# Fitting a nanobody to a Pseudomonas DUF2790 protein

A protein surface that mixes hydrophobic side chains with polar groups poses a double problem: a binder must cover the former while leaving the latter with hydrogen-bond partners. This site on a DUF2790 domain-containing protein from Pseudomonas combined valine-rich strands with loops bearing tyrosines and acidic residues. All structures here were modeled, so every effect on binding is a prediction rather than a measurement.

Target sequence: MKTLKAILAISMFTVSSFAMSAGFDKDPGRLIEENQRAMEAYAAELGKPAPKVEKYRYGMELDVVKVISVTRKAKVCGVVPARMTFLDSKGELQTVEYQTVGGGCPRG

Starting nanobody: EVQLVESGGGLVQAGESLRLSCAASGSISDAKEAGWYRQPPGKQREGVAAIIAKDIDVYAESVKGRFAISKANAKNTVYLQMNSLRPEDTAVYYCKVQLGGRNYWGQGTQVTVSS

Here is the predicted structure of the unmutated complex.
């Protein structure tokens, strides 16, 4: 008699649907993956290779002519990874990954 | 040419807060970088927090969650709010602005955090 496990699985799926919707904005890794897929698609539409990802270092000079995309800030109070994709002065797409503060902190 | 003047440094106890200001002599609204660097005693200068590409904030691992950078373009001023200060935050703090392909630095303001 195993019908109780099936009922629990259905109930957990329903609760997980609400939690997934609320938790999506709280998963900085998912936001980075979404941004990467979007920028790969954007580059492909332009006939360009996917942007190279480089980690931000202080003192690094960024040749930013135009910002194309910035990841949404995860709704987490703490430090989260984020990415900015931009066009440089050579017309090439570049992506920098950096640390910032998430959008879930009280007062910022 | 842009001149930068830092203020707000001083001596504080661990756990206290300070707010640094960097007043620019001209507009910084188009700055590619506006931020704060620090040089601890006997160490190389290191980045603390910056606003890059006009509106993206980045932070060093050592200060995340305790420091907040902001820029008031109407006042040509960059701020660093420093909370929960620790003795290891002791350093000379320098303002930097990258504008028009040039880097501008302030003269520095001393922050000393005693235990």
């Amino acid at each position: 008699m195993k019908t109780l496990k099936a009922i629990l699985a259905i109930s957990m799926f329903t609760v997980s649907s609400f939690a997934m919707s609320a938790g999506f904005d709280k998963d900085p890794g998912r936001l980075i993956e979404e941004n990467q897929r979007a920028m790969e698609a954007y580059a492909a539409e332009l006939g360009k290779p996917a942007p190279k990802v480089e980690k931000y270092r202080y003192g690094m000079e960024l040749d930013v002519v135009k910002v194309i995309s910035v990841t949404r800030k995860a709704k987490v109070c703490g430090v989260v990874p984020a990415r900015m994709t931009f066009l440089d002065s050579k017309g090439e797409l570049q992506t920098v990954e950096y640390q910032t503060v998430g959008g879930g902190c009280p007062r910022g | 040419e842009v001149q930068l003047v830092e203020s707000g440094g001083g001596l504080v106890q661990a756990g206290e807060s300070l707010r640094l200001s960097c007043a620019a002599s001209g507009s910084i609204s188009d700055a590619k970088e506006a931020g704060w660097y620090r040089q601890p005693p006997g160490k190389q200068r290191e980045g603390v927090a910056a606003i890059i590409a006009k509106d993206i904030d980045v932070y060093a691992e050592s200060v995340k969650g305790r420091f907040a950078i902001s820029k008031a373009n109407a006042k040509n001023t960059v701020y660093l709010q420093m909370n929960s200060l620790r003795p290891e935050d002791t350093a000379v703090y320098y303002c930097k602005v990258q504008l028009g392909g040039r880097n501008y630095w302030g003269q520095g303001t001393q922050v000393t955090v005693s235990s």

Numbering is sequential along each chain, and residues belong to the nanobody unless marked as the target's.

Initially, CDR2 supplied most of the interface. Ile52 lay against target Tyr56, Ala53 against target Met84, and Ile56 against target Val70 and Tyr98. Asp57, Val58 and Tyr59 continued along target residues 98 to 101, while framework Tyr37, Val48 and Ala60 engaged target Tyr58.

## 1. Positions 50, 52, 56 and 103

Changing Ala50 to Lys, Ile52 to Phe, Ile56 to Ser and Asn103 to Ser was predicted to be very harmful relative to the starting design. No reliable binding arrangement emerged, leaving only the earlier contacts as a guide. Phenylalanine may have crowded target Tyr56, while serine offered little hydrophobic surface to target Val70 and Tyr98.

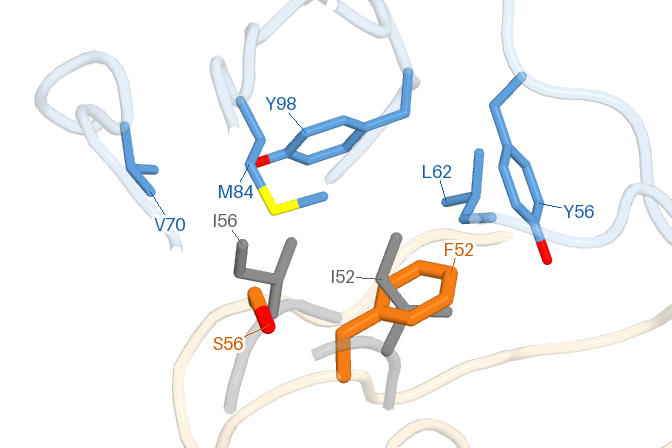
Ile52 to Phe and Ile56 to Ser are overlaid on the earlier pose, with old side chains gray, new ones orange, and target residues including Tyr56, Val70 and Tyr98 blue. Here and below, any dashes link polar atoms that lie close in one sampled model; the description keeps to bonds found in a majority of the models.

## 2. Positions 53 and 58

Ala53 to Pro with Val58 to Pro was computed to be highly unfavorable. Ala53 had touched target Met84, and Val58 had nestled among target Tyr56, Tyr58 and Tyr98. Two prolines may have overconstrained CDR2, although neither could be blamed individually.

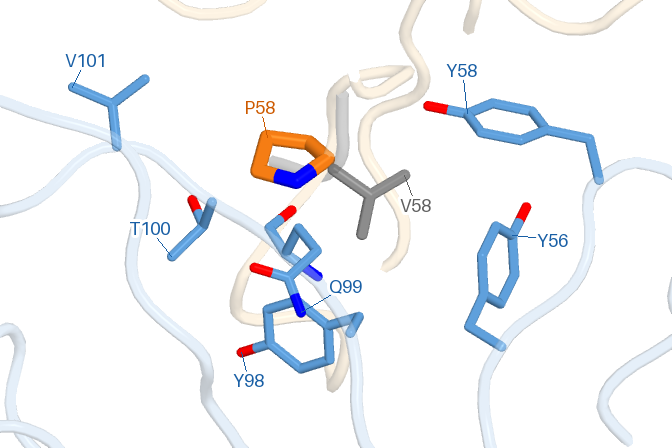
Val58 to Pro is overlaid on the earlier pose beside target Tyr56, Tyr58 and Tyr98.

## 3. Positions 52 and 56

With Ile52 to Leu and Ile56 to Arg, the nanobody was expected to be a much weaker binder. Arginine probably brought charge into the hydrophobic patch at target Val70 and Tyr98, while leucine altered the branching next to target Tyr56.

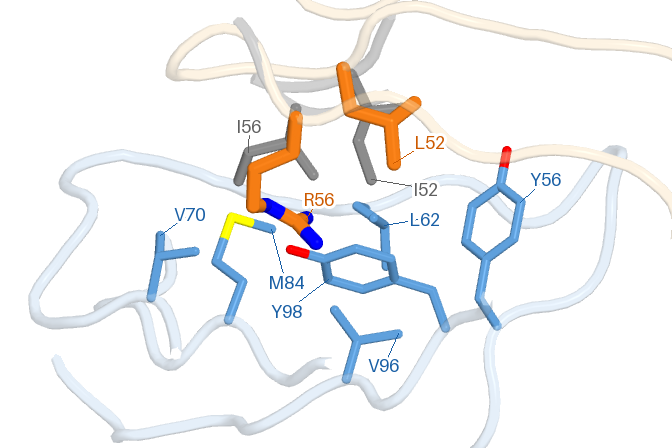
Ile56 to Arg and Ile52 to Leu are superimposed on the earlier pose near target Tyr56, Val70 and Tyr98.

## 4. Positions 33, 52, 53 and 103

Glu33 to Asp, Ile52 to Gly, Ala53 to Tyr and Asn103 to Leu were together predicted to be severely harmful. Glycine removed the side chain that had met target Tyr56, and tyrosine may have been too large beside target Met84. The starting design remained the running best.

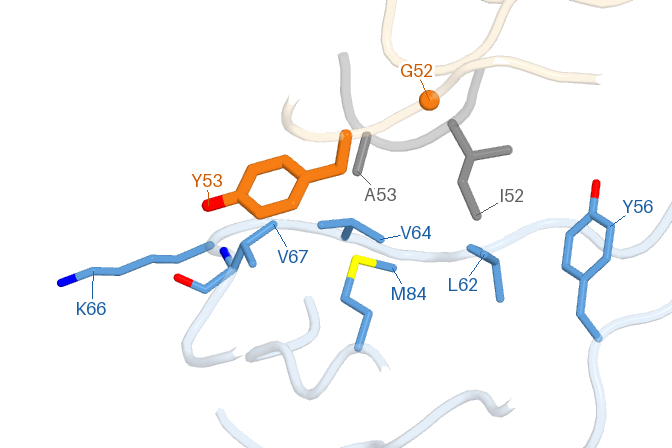
Ala53 to Tyr and Ile52 to Gly appear on the earlier pose near target Tyr56, Val67 and Met84.

## 5. Positions 56 and 98

Ile56 to Val with Gln98 to Trp was computed to be favorable, and both changes entered the running best. Valine, one carbon smaller, retained target Val70 and Tyr98 and added target Met84, suggesting a better fit. In CDR3, Gln98 had grazed target Glu61, whereas tryptophan found no consistent partner.

Elsewhere, Asp57 and Lys64 gained hydrogen bonds to target Thr100 and Gln99, respectively, while Ala53 loosened against target Met84 and Tyr59 and Ala60 lost backbone bonds. Neither change was tested alone.

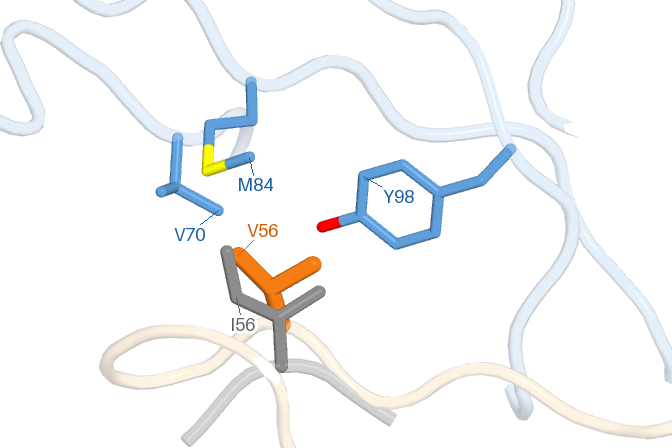
Ile56 to Val is shown with target Val70, Met84 and Tyr98.

## 6. Positions 52 and 53

Changing Ile52 to Thr and Ala53 to Leu was expected to give a far weaker binder than the new running best. Threonine offered target Tyr56 less nonpolar surface. Ala53 had only brushed target Val67 and Met84, but light contact need not mean room for leucine.

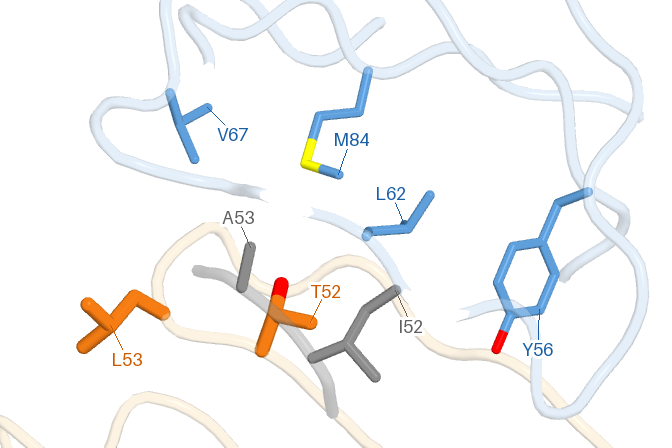
Ile52 to Thr and Ala53 to Leu are overlaid on the earlier pose near target Tyr56, Val67 and Met84.

## 7. Positions 50, 52, 53 and 58

The combination of Ala50 to Pro, Ile52 to Val, Ala53 to Val and Val58 to Thr was computed to be strongly unfavorable. Threonine resembles valine in shape, but its hydroxyl may have lacked a partner among the three target tyrosines. Shortening Ile52 could also have loosened packing against target Tyr56.

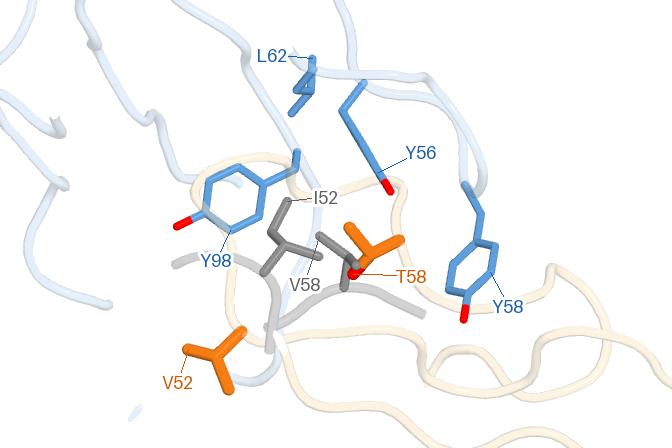
Val58 to Thr and Ile52 to Val appear on the earlier pose among target Tyr56, Tyr58 and Tyr98.

## 8. Positions 53, 57, 58 and 59

Ala53 to Asp, Asp57 to Ile, Val58 to Phe and Tyr59 to His were jointly predicted to be very harmful. Isoleucine could reproduce neither Asp57's salt bridge to target Lys73 nor its side-chain hydrogen bond to target Thr100. Phenylalanine may also have overfilled the space among the target tyrosines.

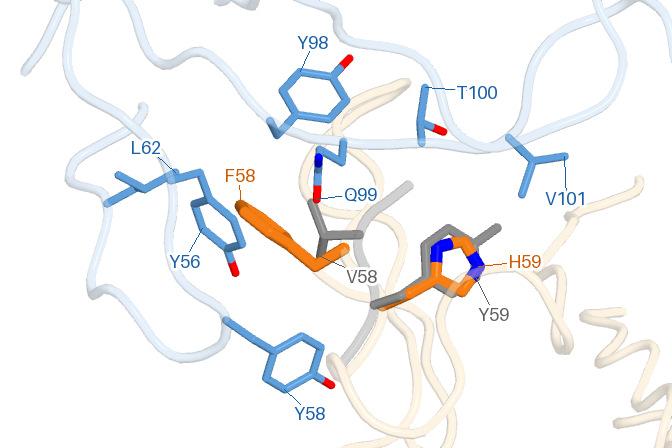
Val58 to Phe and Tyr59 to His are placed on the earlier pose near target Tyr58, Tyr98 and Thr100.

## 9. Positions 52, 56, 57 and 59

A variant carrying Ile52 to Phe, Val56 to Gly, Asp57 to Val and Tyr59 to Phe was expected to be a much weaker binder. Glycine presumably left target Val70, Met84 and Tyr98 less covered, while valine lacked the charge that had paired with target Lys73.

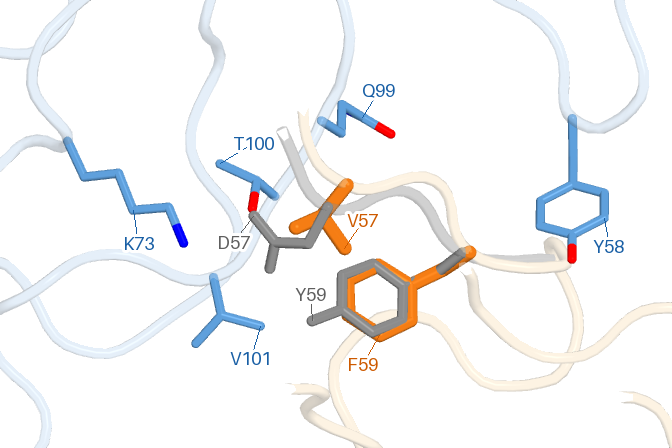
Asp57 to Val and Tyr59 to Phe are overlaid on the earlier pose near target Lys73, Thr100 and Val101.

## 10. Positions 57 and 59

Asp57 to Arg with Tyr59 to Ala was predicted to be very helpful, and both were carried forward. Arginine gave up the salt bridge to target Lys73 but kept the backbone hydrogen bond to target Thr100. Alanine lost target Val101, still touched target Thr100, and restored backbone pairing with target Gln99.

Framework Tyr37 and Ala60 gained hydrogen bonds to target Gly59 and Tyr58, respectively, although Val56 lost its packing against target Val70 and Met84. Better backbone alignment may have outweighed the losses, but the contacts did not fully explain so large a gain.

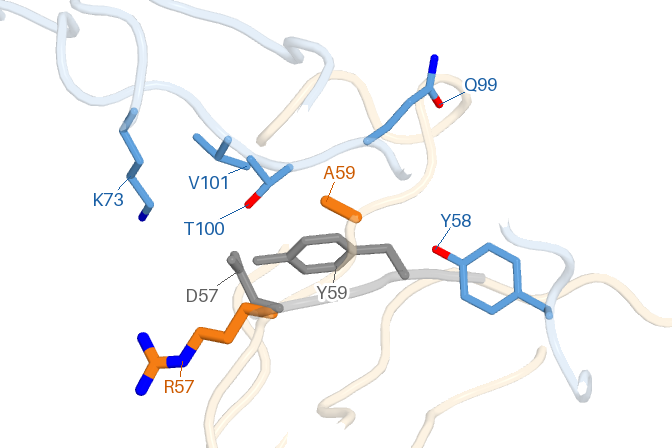
Asp57 to Arg and Tyr59 to Ala are shown with target Lys73, Gln99, Thr100 and Val101.

## 11. Positions 33, 53, 57 and 59

Against this running best, Glu33 to Phe, Ala53 to Ile, Arg57 to Ser and Ala59 to Ile were computed to be highly unfavorable. Ala53 had fitted against target Val64 and Met84, and Ala59 had paired with target Gln99. Bulky, branched replacements may have disturbed both contacts.

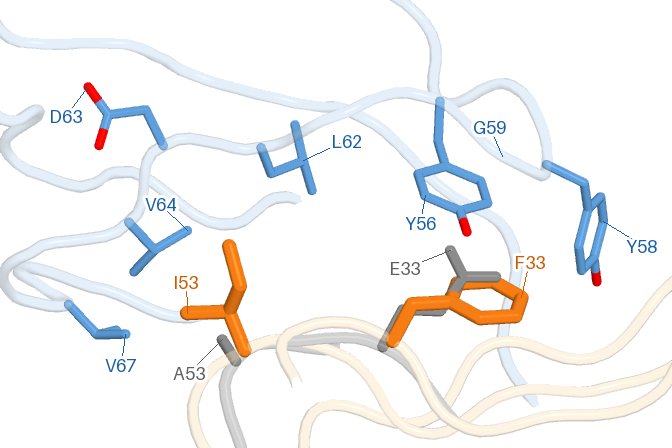
Ala53 to Ile and Glu33 to Phe appear on the earlier pose near target Tyr56, Gly59 and Val64.

## 12. Positions 33 and 57

Changing Glu33 to Gln and Arg57 to Pro was predicted to be severely harmful. Glu33, in CDR1, had only skimmed target Tyr56 and Gly59. Proline restricts the backbone and lacks an amide hydrogen, so it may have disrupted the bond to target Thr100.

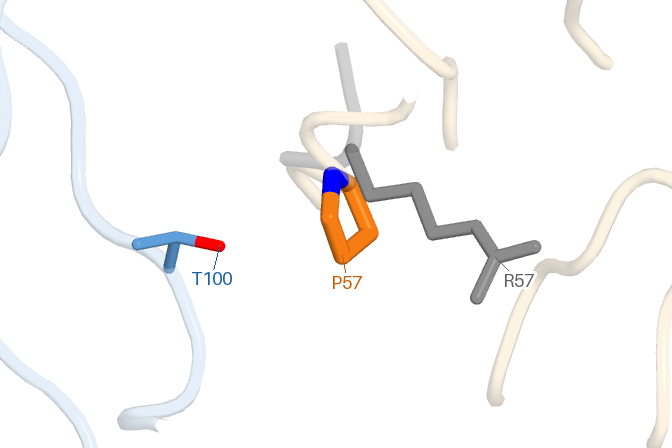
Arg57 to Pro is shown beside target Thr100.

## 13. Positions 57, 58, 59 and 103

With Arg57 to Glu, Val58 to Pro, Ala59 to Tyr and Asn103 to His, the nanobody was expected to be a stronger binder and became the running best. Glu57 kept the backbone bond to target Thr100 despite the charge reversal. Pro58 lay against target Tyr56 and Tyr98 and traded packing with target Tyr58 for a backbone hydrogen bond. Tyr59 regained target Val101 while preserving the pairing with target Gln99.

Unlike Asn103, His103 touched and hydrogen-bonded to target Glu61, and Lys32 gained a salt bridge to target Asp63. This broader interface may explain the gain, though no change was isolated. Pro58's acceptance suggested that variant 2 had suffered from Pro53 or from its different sequence context.

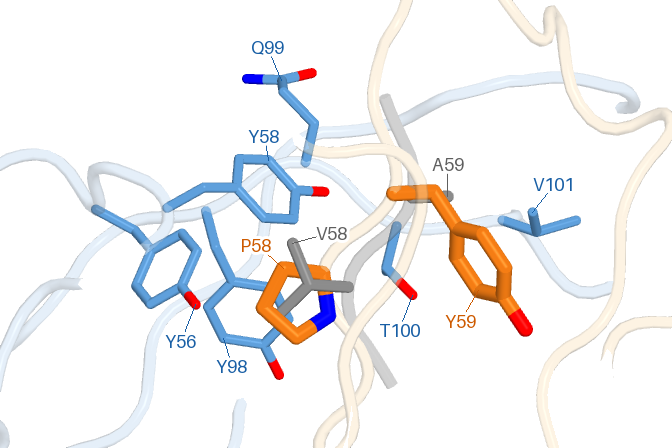
Ala59 to Tyr and Val58 to Pro are shown with target Tyr56, Tyr58, Tyr98 and Val101.

## 14. Positions 33 and 56

Glu33 to Ser with Val56 to Leu was computed to be strongly unfavorable. Valine had contacted target Val70, Met84 and Tyr98, where the longer leucine may have fitted poorly. Losing Glu33's light contacts with target Tyr56, Gly59 and Met60 could also have mattered.

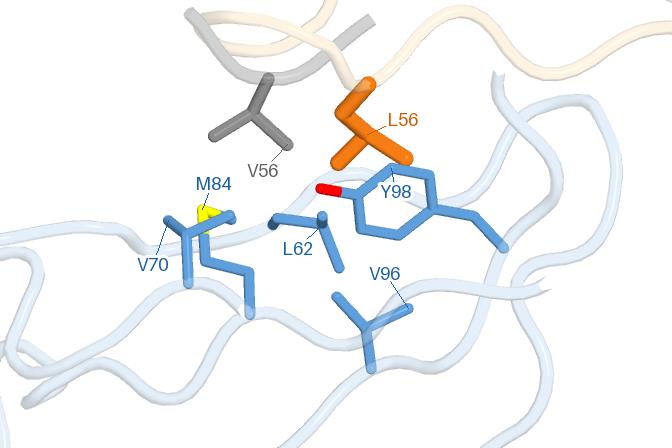
Val56 to Leu is shown among target Val70, Met84 and Tyr98.

## 15. Positions 56, 57, 58 and 59

Together, Val56 to Ile, Glu57 to Ala, Pro58 to Leu and Tyr59 to Phe were predicted to be very harmful. Added bulk around target Tyr98 may have displaced this segment from its backbone bonds to target Gln99 and Thr100. Two polar groups were also removed.

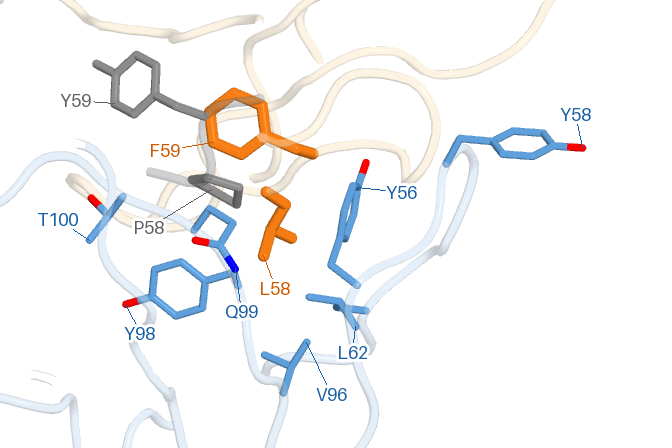
Pro58 to Leu and Tyr59 to Phe are shown near target Tyr58, Tyr98 and Gln99.

## 16. Positions 52, 56, 57 and 59

A far weaker binder was expected from Ile52 to Gln, Val56 to Ala, Glu57 to Val and Tyr59 to Ile. Ile52 and Val56 had both touched target Met84, which polar glutamine and short alanine probably covered poorly. The aromatic ring beside target Thr100 and Val101 was lost too.

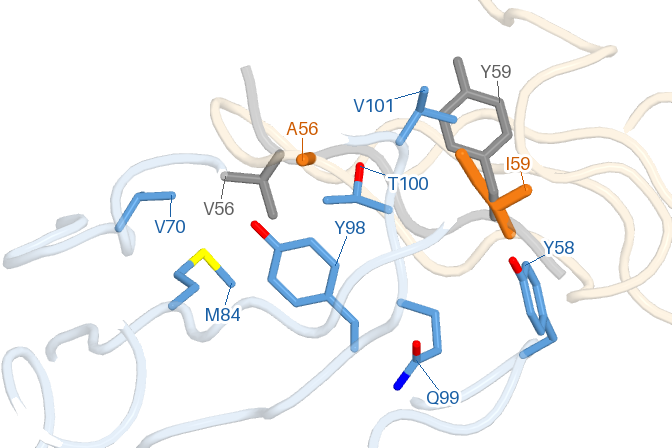
Tyr59 to Ile and Val56 to Ala are overlaid on the earlier pose near target Val70, Met84 and Val101.

## 17. Positions 32, 50, 52 and 56

Lys32 to Arg, Ala50 to Val, Ile52 to Thr and Val56 to Ile were computed to be highly unfavorable. Arginine preserved the charge that had faced target Asp63, so altered packing seemed the likelier cause. Valine may have crowded target Tyr58, while threonine offered less to target Tyr56 and Met84.

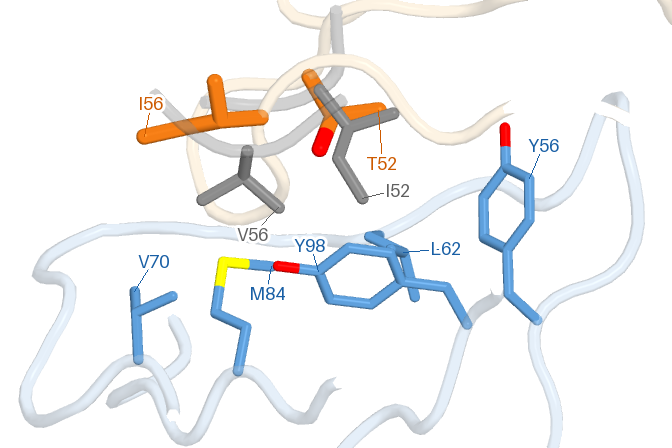
Val56 to Ile and Ile52 to Thr appear on the earlier pose near target Tyr56, Val70 and Met84.

## What the target wants from a binder

Variant 13 was the overall best, predicted to bind far more strongly than the starting design. It carried Ile56 to Val, Asp57 to Glu, Val58 to Pro, Gln98 to Trp and Asn103 to His.

Final sequence: EVQLVESGGGLVQAGESLRLSCAASGSISDAKEAGWYRQPPGKQREGVAAIIAKDVEPYAESVKGRFAISKANAKNTVYLQMNSLRPEDTAVYYCKVWLGGRHYWGQGTQVTVSS

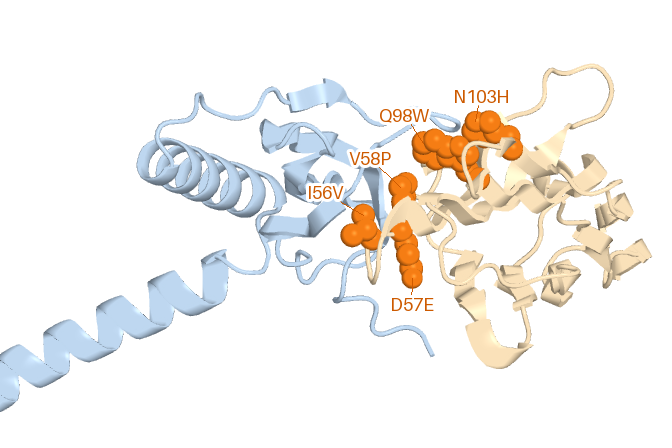
The final complex is shown with the target pale blue, the nanobody pale orange, and side chains differing from the start as orange spheres.

The predictions favored an interface carried by CDR2, with compact hydrophobic side chains: Ile52 against target Tyr56 and Met84, Val56 against target Val70, Met84 and Tyr98, and proline or valine at 58 among the target tyrosines. Backbone bonds to target Gln99 and Thr100 accompanied several side chains, with Asp, Arg or Glu at 57 and Tyr or Ala at 59. Around this core, the best model placed Tyr37 and Ala50 against target Tyr58, positive Lys32 beside target Asp63, and the rings of Trp98 and His103 against target Glu61.

The predictions argued against replacing Ile52, enlarging Ala50 or Ala53, putting a long, polar or very small residue at 56, using an uncharged residue at 57, or adding bulk at 58. These cautions remain inferences, because every rejected variant combined several changes and none yielded a reliable model of the complex.